Designing a minibinder for an Alkalibacterium MarR family protein

The target was a MarR family protein from Alkalibacterium, possibly a single domain of it: MDRTNLLLNGHYLRKLHDKYIQVVCEKFDMPKIEIDILLFLHYNPTLDTAKDMVKYRFFSKSHISKALDHLQENGYVSTQREENDRRKAHLTIRSEAHPIIEEAINRQEMLKKKLSENFTDYEKKLINELIDKFMLNVQKALEESEESEMK

The starting minibinder was: MKRSRKERADSALHQTLLAVDRHGDPDADIVIGIAHFLAIFNEKAIIKFARLYGEYLRRREEEEQ

Folding the sequences together gives this model.
Amino acid sequence: MDRTNLLLNGHYLRKLHDKYIQVVCEKFDMPKIEIDILLFLHYNPTLDTAKDMVKYRFFSKSHISKALDHLQENGYVSTQREENDRRKAHLTIRSEAHPIIEEAINRQEMLKKKLSENFTDYEKKLINELIDKFMLNVQKALEESEESEMK
Amino acid sequence: MKRSRKERADSALHQTLLAVDRHGDPDADIVIGIAHFLAIFNEKAIIKFARLYGEYLRRREEEEQ
């Protein structure tokens, strides 16, 4: 077993992922954190406050404030305060940001397609089913363990 | 409207990648690899993985305090 190749493969995947998102950063002259905020708001419309983004461990408190200010200044995000909690501001993606989000999503799709390009439809279905079988066995084993503890 | 399983899986992958970047996990390369593999081959699995990874990171931070 070549343990060095295993570690290098993990490093290369991280570098490849960063390279794909960097294309979006360069196209729109934006730092990665701003693109990530836009993607997050796009995927999670009910987690639309800076507090939620930090609370659920997606963004650091020290980095998010400046990025949000810049997004607001450039017209990509707007804020609306709640009447009953002036400290809570809800963030809304503006239409000017749609091209950035579309490109970021497209780059993520391109990466996924690249990583699976030499798999046949049969192989994709088989891997899907094997993952389901494994997860079912984990669930069954956990249920059996919990029954033993109750006895 | 209700989001599709694909949209939830895309969100889950993105959430996992955000969490990895935030924490500087020493196993980040493995997590990124597993997350992409699951997102490509089993949308239900990446959704579950993202939730569990997020909970793991939350507990780890609490213990480090």

Every structure and outcome here was computed rather than measured, with each verdict on binding drawn from a predicted interface.

The first candidate carried His14Arg and Arg22His, and was predicted to be harmful. In the binder's first helix, His14 had hydrogen-bonded to the target's Asp36 while resting against Leu39, Phe40 and Tyr43. Arginine reached the target's Gln108 instead, giving up Asp36 and Phe40. The binder's new His22 picked up a bond to Asp36, but that apparently did not compensate. The starting sequence remained the best design so far.

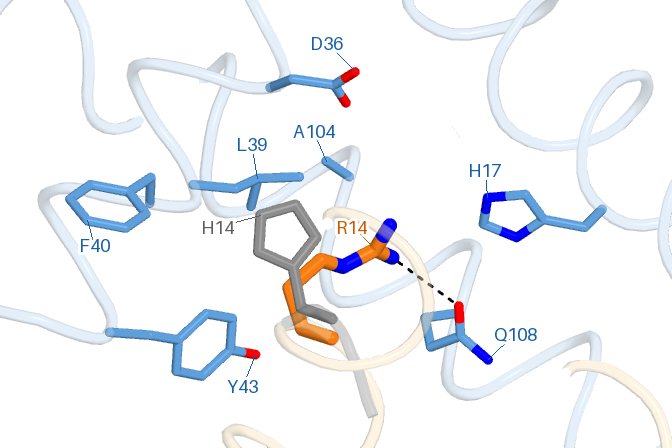
His14Arg, with the old side chain gray, the new one orange and target residues, including Asp36, Phe40, Tyr43 and Gln108, blue. Each close-up shows one of several predicted models, with close polar atoms joined by dashes; only those that persist from model to model count as bonds in the text.

Lys6Arg, Asp29Glu and Phe41Arg together were predicted to be very harmful. The complex could not be modelled with confidence, leaving no new contacts to read. The first two mutations preserved charge. The third, in the second helix, put a charge where a ring had lain against the target's Phe119, Lys124 and Ile127, making it the natural suspect.

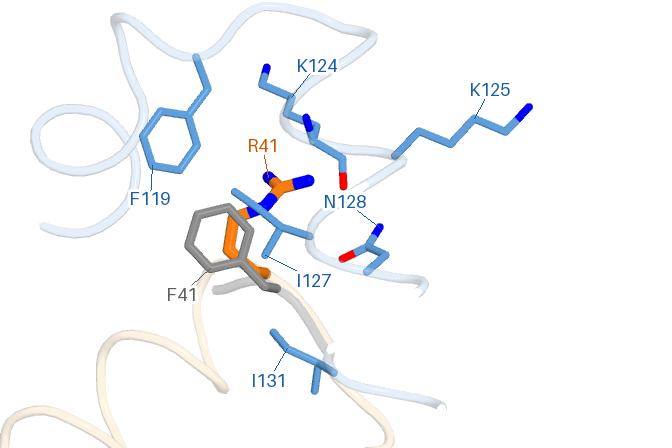
Phe41Arg beside the target's Phe119, Lys124, Ile127 and Asn128.

For Leu13Trp, Leu18Asn and Phe41Leu, the prediction was strongly harmful. The binder's Leu18 had nestled among the target's Asp36, Phe40, Phe58 and Phe59, whereas polar asparagine kept only Asp36. Leucine at binder position 41 still touched Phe119 and Ile127 but lost Lys124. The tryptophan found new contacts, though these probably could not make up for thinner packing at both aromatic patches.

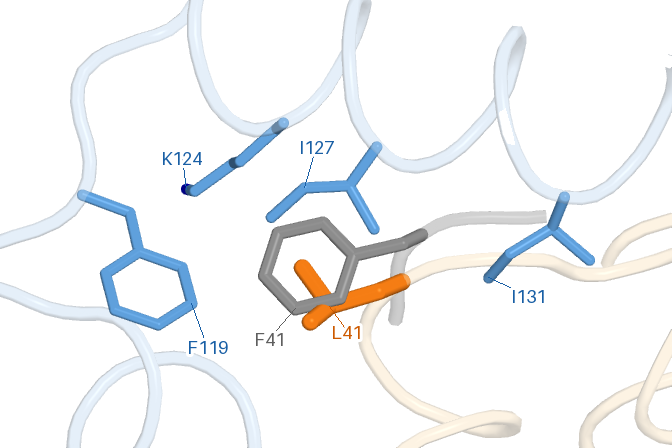
Phe41Leu beside the target's Phe119, Lys124 and Ile127.

Arg22Asn with Gly33Phe was predicted to be helpful. The binder's Arg22 had sat close to the target's Arg57, positive against positive. Neutral asparagine removed that repulsion and hydrogen-bonded to the backbone of Arg57 and Ser60 in a target loop. In the second helix, the new phenylalanine only brushed the target's Leu6, Gly10 and Leu13, although replacing glycine can also steady a helix. Either mutation could have contributed, and both were carried forward in the new best design so far.

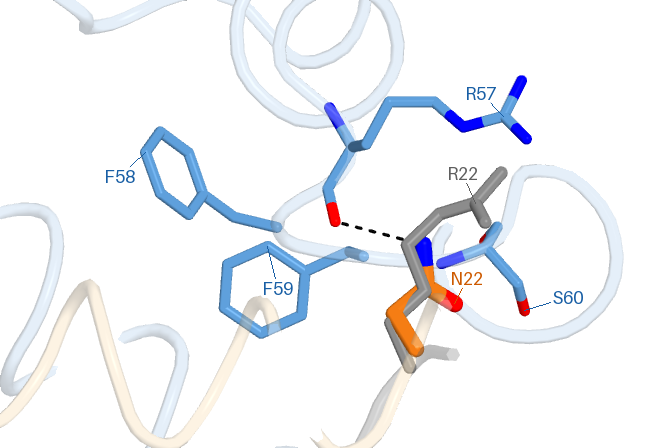
Arg22Asn beside the target's Arg57, Phe58, Phe59 and Ser60.

Next came Asp21Glu and Asp29His, predicted to be harmless, though no improvement. The longer acid at binder position 21 traded a salt bridge with the target's Arg14 for one with Lys32, while approaching the negative Asp18. Histidine at binder position 29 lost the target's His11 but stayed against Gly10, bonding backbone to backbone, which needs no particular side chain. Neither mutation was kept.

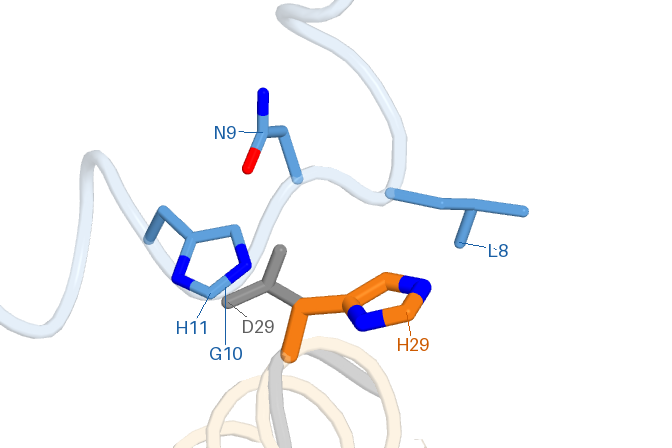
Asp29His beside the target's Asn9, Gly10 and His11.

Asp21Thr, His23Ser and Phe37Tyr were also predicted to be harmless, and were not adopted. The threonine and serine gave up a salt bridge to the target's Arg14 and packing against Arg57, respectively, while the tyrosine only grazed Ile127 and Ile131. Those lost contacts therefore seemed dispensable.

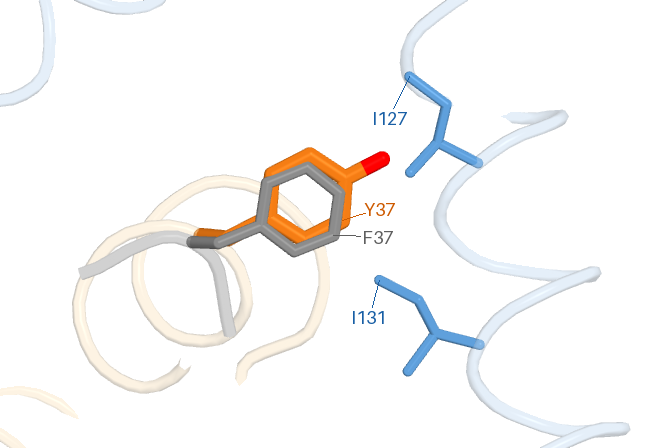
Phe37Tyr beside the target's Ile127 and Ile131.

The candidate with Asp10Met, Leu13Val and Asn42Asp was predicted to be harmful. Methionine spread along the target's Ile105, Gln108 and Glu109, while valine lost a faint contact. In the loop after the binder's second helix, Asn42 had hydrogen-bonded to the target's Asp132 and the backbone of Asn128. Aspartate lost these bonds and set a negative charge beside Asp132, which plausibly outweighed the extra packing.

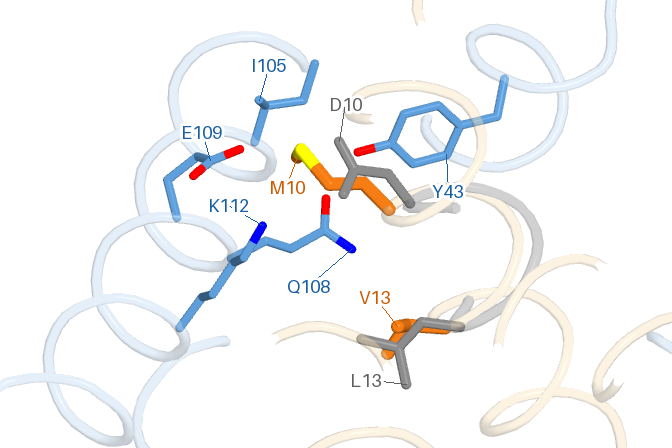
Asp10Met and Leu13Val beside the target's Tyr43, Ile105, Gln108 and Glu109.

Combining Gln15Arg with Asn22Asp was predicted to be harmless, and the best design so far stayed in place. Like glutamine, the arginine bonded to the target's Asn44 and lay against Phe58. The aspartate lost the backbone hydrogen bonds and made only glancing contact with the target loop. This suggested that shedding the positive charge at binder position 22 might have mattered more than gaining those bonds.

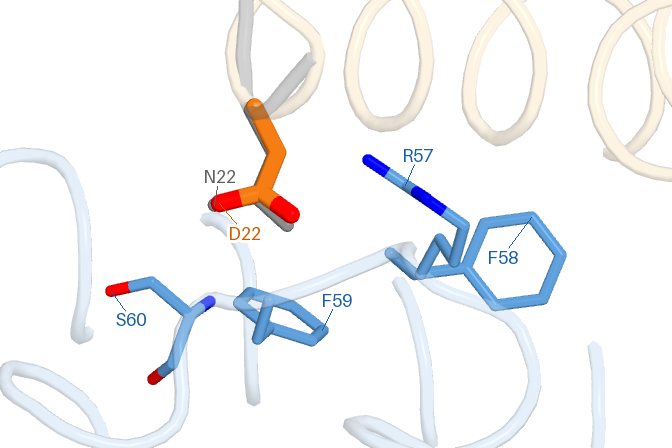
Asn22Asp beside the target's Arg57, Phe58, Phe59 and Ser60.

Gln15Leu and Ile40Val proved severely harmful in the prediction. The binder shifted on the target, neither new residue held a steady contact, and its His14 lost the bond to the target's Asp36. Ile40, in the second helix, had leaned on the target's Lys112 and Leu115, and the shorter valine may have underfilled that spot. With the whole binder displaced, however, the two mutations could not be judged separately.

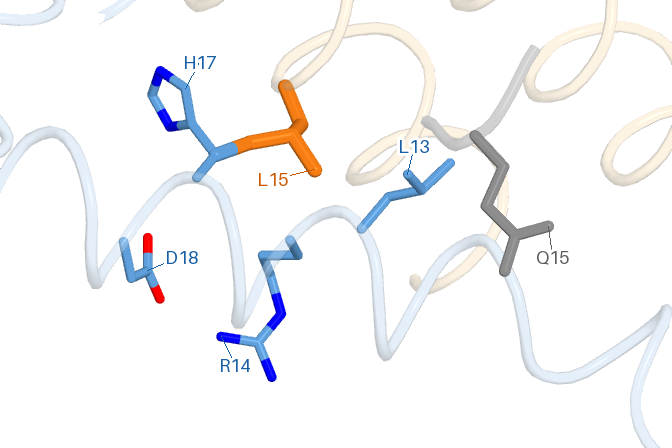
Gln15Leu, with the old binder laid onto the new pose, near the target's Leu13, Arg14, His17 and Asp18.

Asp10Tyr, Leu18Phe and Ala45Asp were predicted to be very harmful, and gave no reliable placement of the binder. Two rings had been added to the contact face of the first helix, and an acid near the target's hydrophobic Ile131. Crowding or a misplaced charge was conceivable, but there were no contacts to confirm either.

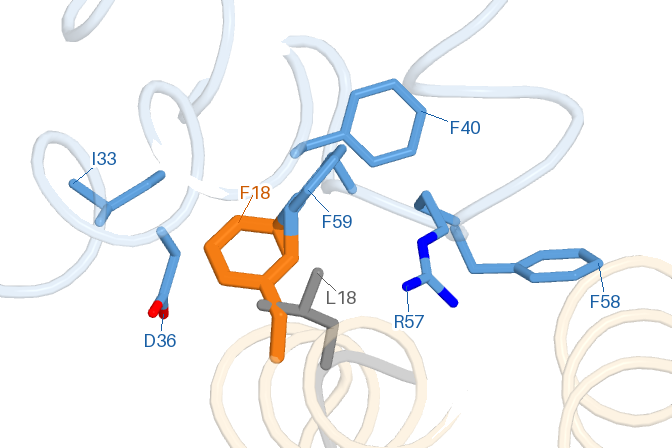
Leu18Phe beside the target's Asp36, Phe40, Phe58 and Phe59.

A candidate bearing Asp10Trp, Gln15Tyr and Leu18Phe was likewise predicted to be strongly harmful. Tryptophan gained contacts around the target's Glu109, and phenylalanine kept leucine's partners. But tyrosine lost the bond to the target's Asn44, and the binder's unchanged His14 lost its bond to Asp36. The added bulk may have kept the first helix from seating properly.

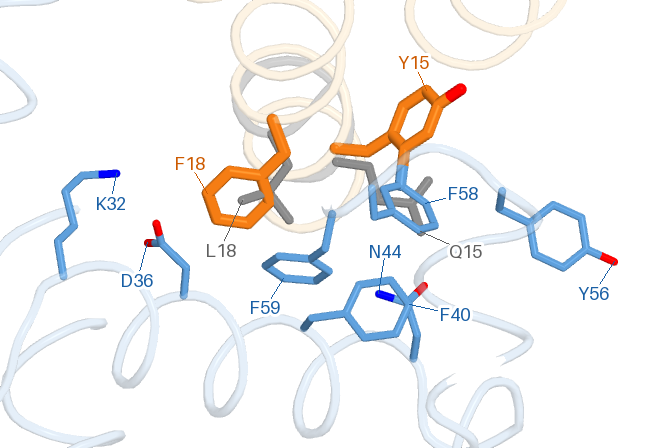
Leu18Phe and Gln15Tyr beside the target's Asp36, Phe40, Asn44, Phe58 and Phe59.

With Asp10Leu, Ser11Phe and Asn42Thr, the predicted effect was very harmful. No trustworthy complex emerged, so the cause stayed uncertain. The binder's small Ser11 had fitted against the target's Tyr43 and bonded to Asn44. Phenylalanine could not offer that bond and may not have had room.

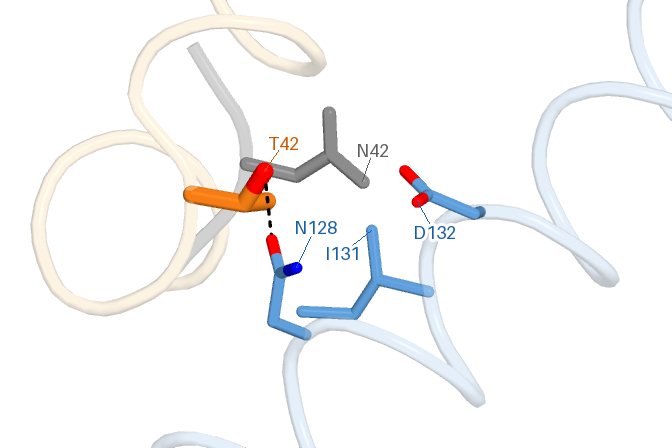
Asn42Thr beside the target's Asn128, Ile131 and Asp132.

Lys6Glu paired with His36Tyr was predicted to be harmless. In the second helix, tyrosine kept histidine's packing on the target's Leu13 and His17, reached Leu111 and Leu115, and bonded to His17 and Gln108. Meanwhile, the glutamate turned a salt bridge with the target's Glu109 into a meeting of like charges. A gain and a loss may have cancelled, and the pair was set aside.

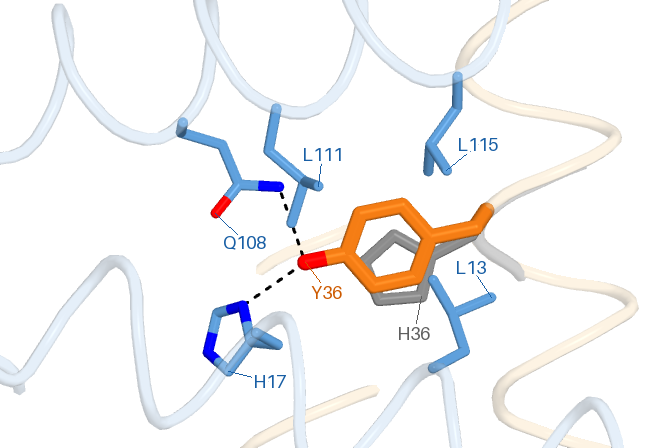
His36Tyr beside the target's Leu13, His17, Gln108, Leu111 and Leu115.

His14Trp and Asn22Thr came out as harmful in the prediction. Tryptophan preserved the hydrogen bond to the target's Asp36 but, like arginine earlier, lost Phe40. Nearby, the binder's Asp10 lost the target's Tyr43, and its Ser11 lost the bond to Asn44. Threonine also held less of the target loop, though aspartate had done so without penalty. That pointed toward histidine's compact fit as the more likely loss.

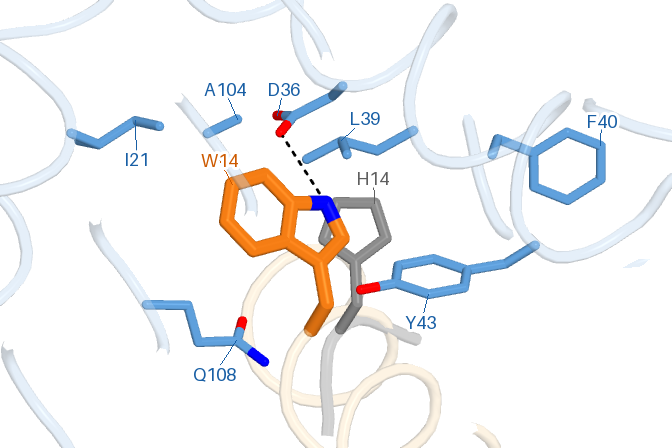
His14Trp beside the target's Asp36, Leu39, Phe40 and Tyr43.

Asn42Phe with Ala45Arg was predicted to be harmful. The phenylalanine lay against the target's Ile127, Asn128 and Ile131 but could make none of asparagine's side-chain hydrogen bonds. The arginine, in the third helix, formed a salt bridge with the target's Asp132, yet this seemed a poor substitute for a polar partner in the binder's loop.

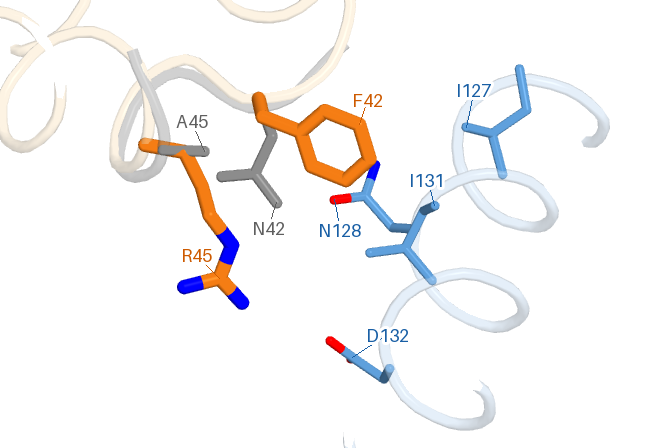
Asn42Phe and Ala45Arg beside the target's Ile127, Asn128, Ile131 and Asp132.

The prediction for Asp21Asn, Asp29Arg and Phe41Ile was severely harmful, with no dependable binding arrangement. Binder positions 21 and 29 had tolerated other mutations, so suspicion fell again on removing the ring at position 41. Still, the arginine could have contributed, since it brought a positive charge to the region of the target's Arg14.

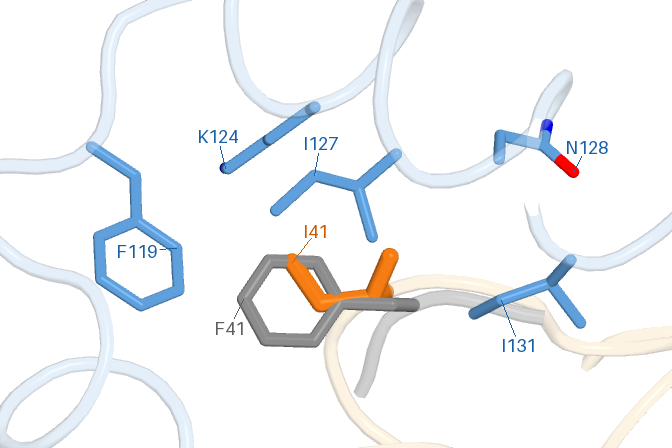
Phe41Ile beside the target's Phe119, Lys124, Ile127 and Asn128.

Gln15Leu, Asn42Ser and Glu55Arg were together predicted to be helpful. Leucine gave up glutamine's hydrogen bond but packed against the target's Phe40, Asn44 and Phe58, a largely aromatic setting suited to a hydrophobic side chain. Serine lost the bond to the target's Asn128 while keeping the one to Asp132. In the third helix, where glutamate had made no steady contact, arginine formed a salt bridge with the target's Glu146.

Credit could not be divided, and all three were carried forward in the new best design so far. Leucine's fit here also suggested that the earlier setback with Gln15Leu owed more to Ile40Val, or to that particular pairing.

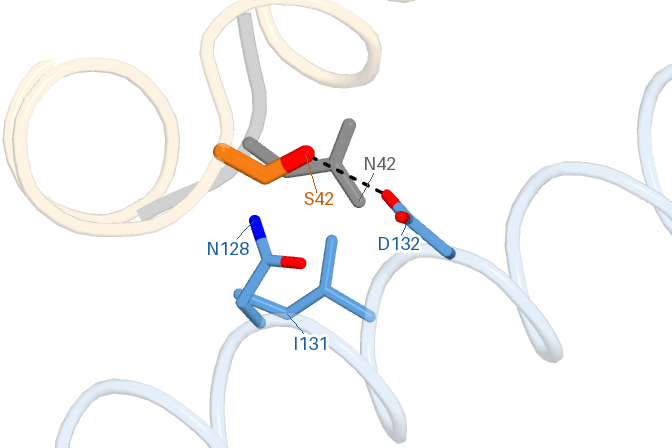
Asn42Ser beside the target's Asn128, Ile131 and Asp132.

Ala39Val, Ile40Tyr and Arg59Lys were predicted to be harmful. The valine and tyrosine touched the same target residues as their predecessors, so the contacts revealed little about their effect. The visible loss was in the third helix, where Arg59 had formed a salt bridge with the target's Glu149. Lysine kept the charge but not the contact, perhaps for lack of reach.

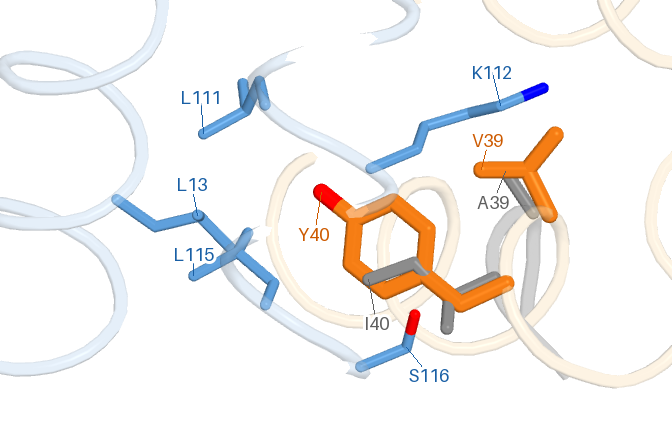
Ile40Tyr and Ala39Val beside the target's Leu111, Lys112, Leu115 and Ser116.

Ser11Thr with Phe41Trp was predicted to be very harmful, and the binder could not be placed with any certainty. Both mutations preserved the general chemistry while adding bulk, so one or both sites may have had little room to spare.

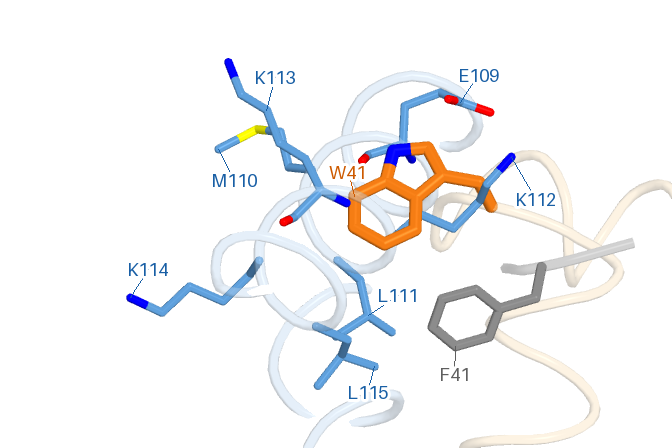
Phe41Trp, with the variant laid onto the earlier design's pose, near the target's Leu111, Lys112 and Leu115.

The best design overall carried Gln15Leu, Arg22Asn, Gly33Phe, Asn42Ser and Glu55Arg. It was predicted to bind far better than the starting design, with a confidently modelled interface.

Its sequence was: MKRSRKERADSALHLTLLAVDNHGDPDADIVIFIAHFLAIFSEKAIIKFARLYGRYLRRREEEEQ

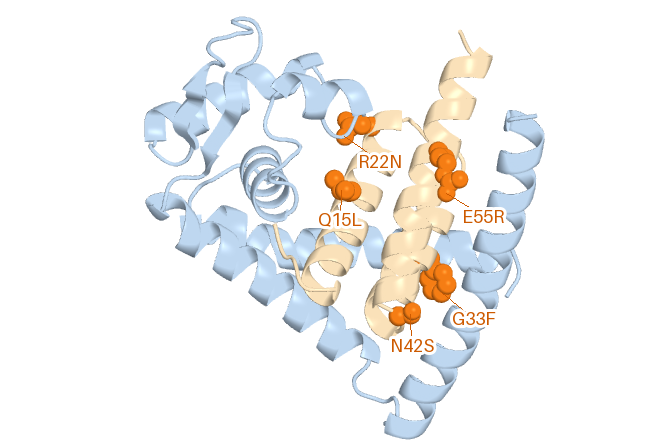
The whole final complex, with the target pale blue, the binder pale orange and side chains that differ from the start as orange spheres.

What did this target want from a binder? Since mutations always came in groups, the lessons for single positions remained inferences. In the first helix, the predictions favored a small, polar Ser11 beside the target's Tyr43 and Asn44, a compact His14 bonding to Asp36, and leucines at 15 and 18 against the patch formed by Phe40, Phe58 and Phe59. Binder position 22 did well with a short, polar residue that brought no positive charge to the target's Arg57.

In the second helix, they favored Ile40 against the target's Lys112 and Leu115, and especially Phe41 against Phe119 and Ile127, since every candidate that replaced it fared far worse. Binder position 42 suited serine or asparagine, able to donate a hydrogen bond to the target's Asp132. Along the third helix, the binder's Lys44, Arg55 and Arg59 matched the target's acidic Asp132, Glu146 and Glu149. Binder positions 21, 23, 29 and 37 allowed some variation.

The predictions argued against bulky replacements at binder positions 10, 11, 14 and 18, stripping hydrophobic packing from 18, resizing 40 or 41, and placing an acid beside the target's Asp132. Overall, they favored side chains of the right size and charge over larger ones that merely touched more of the target.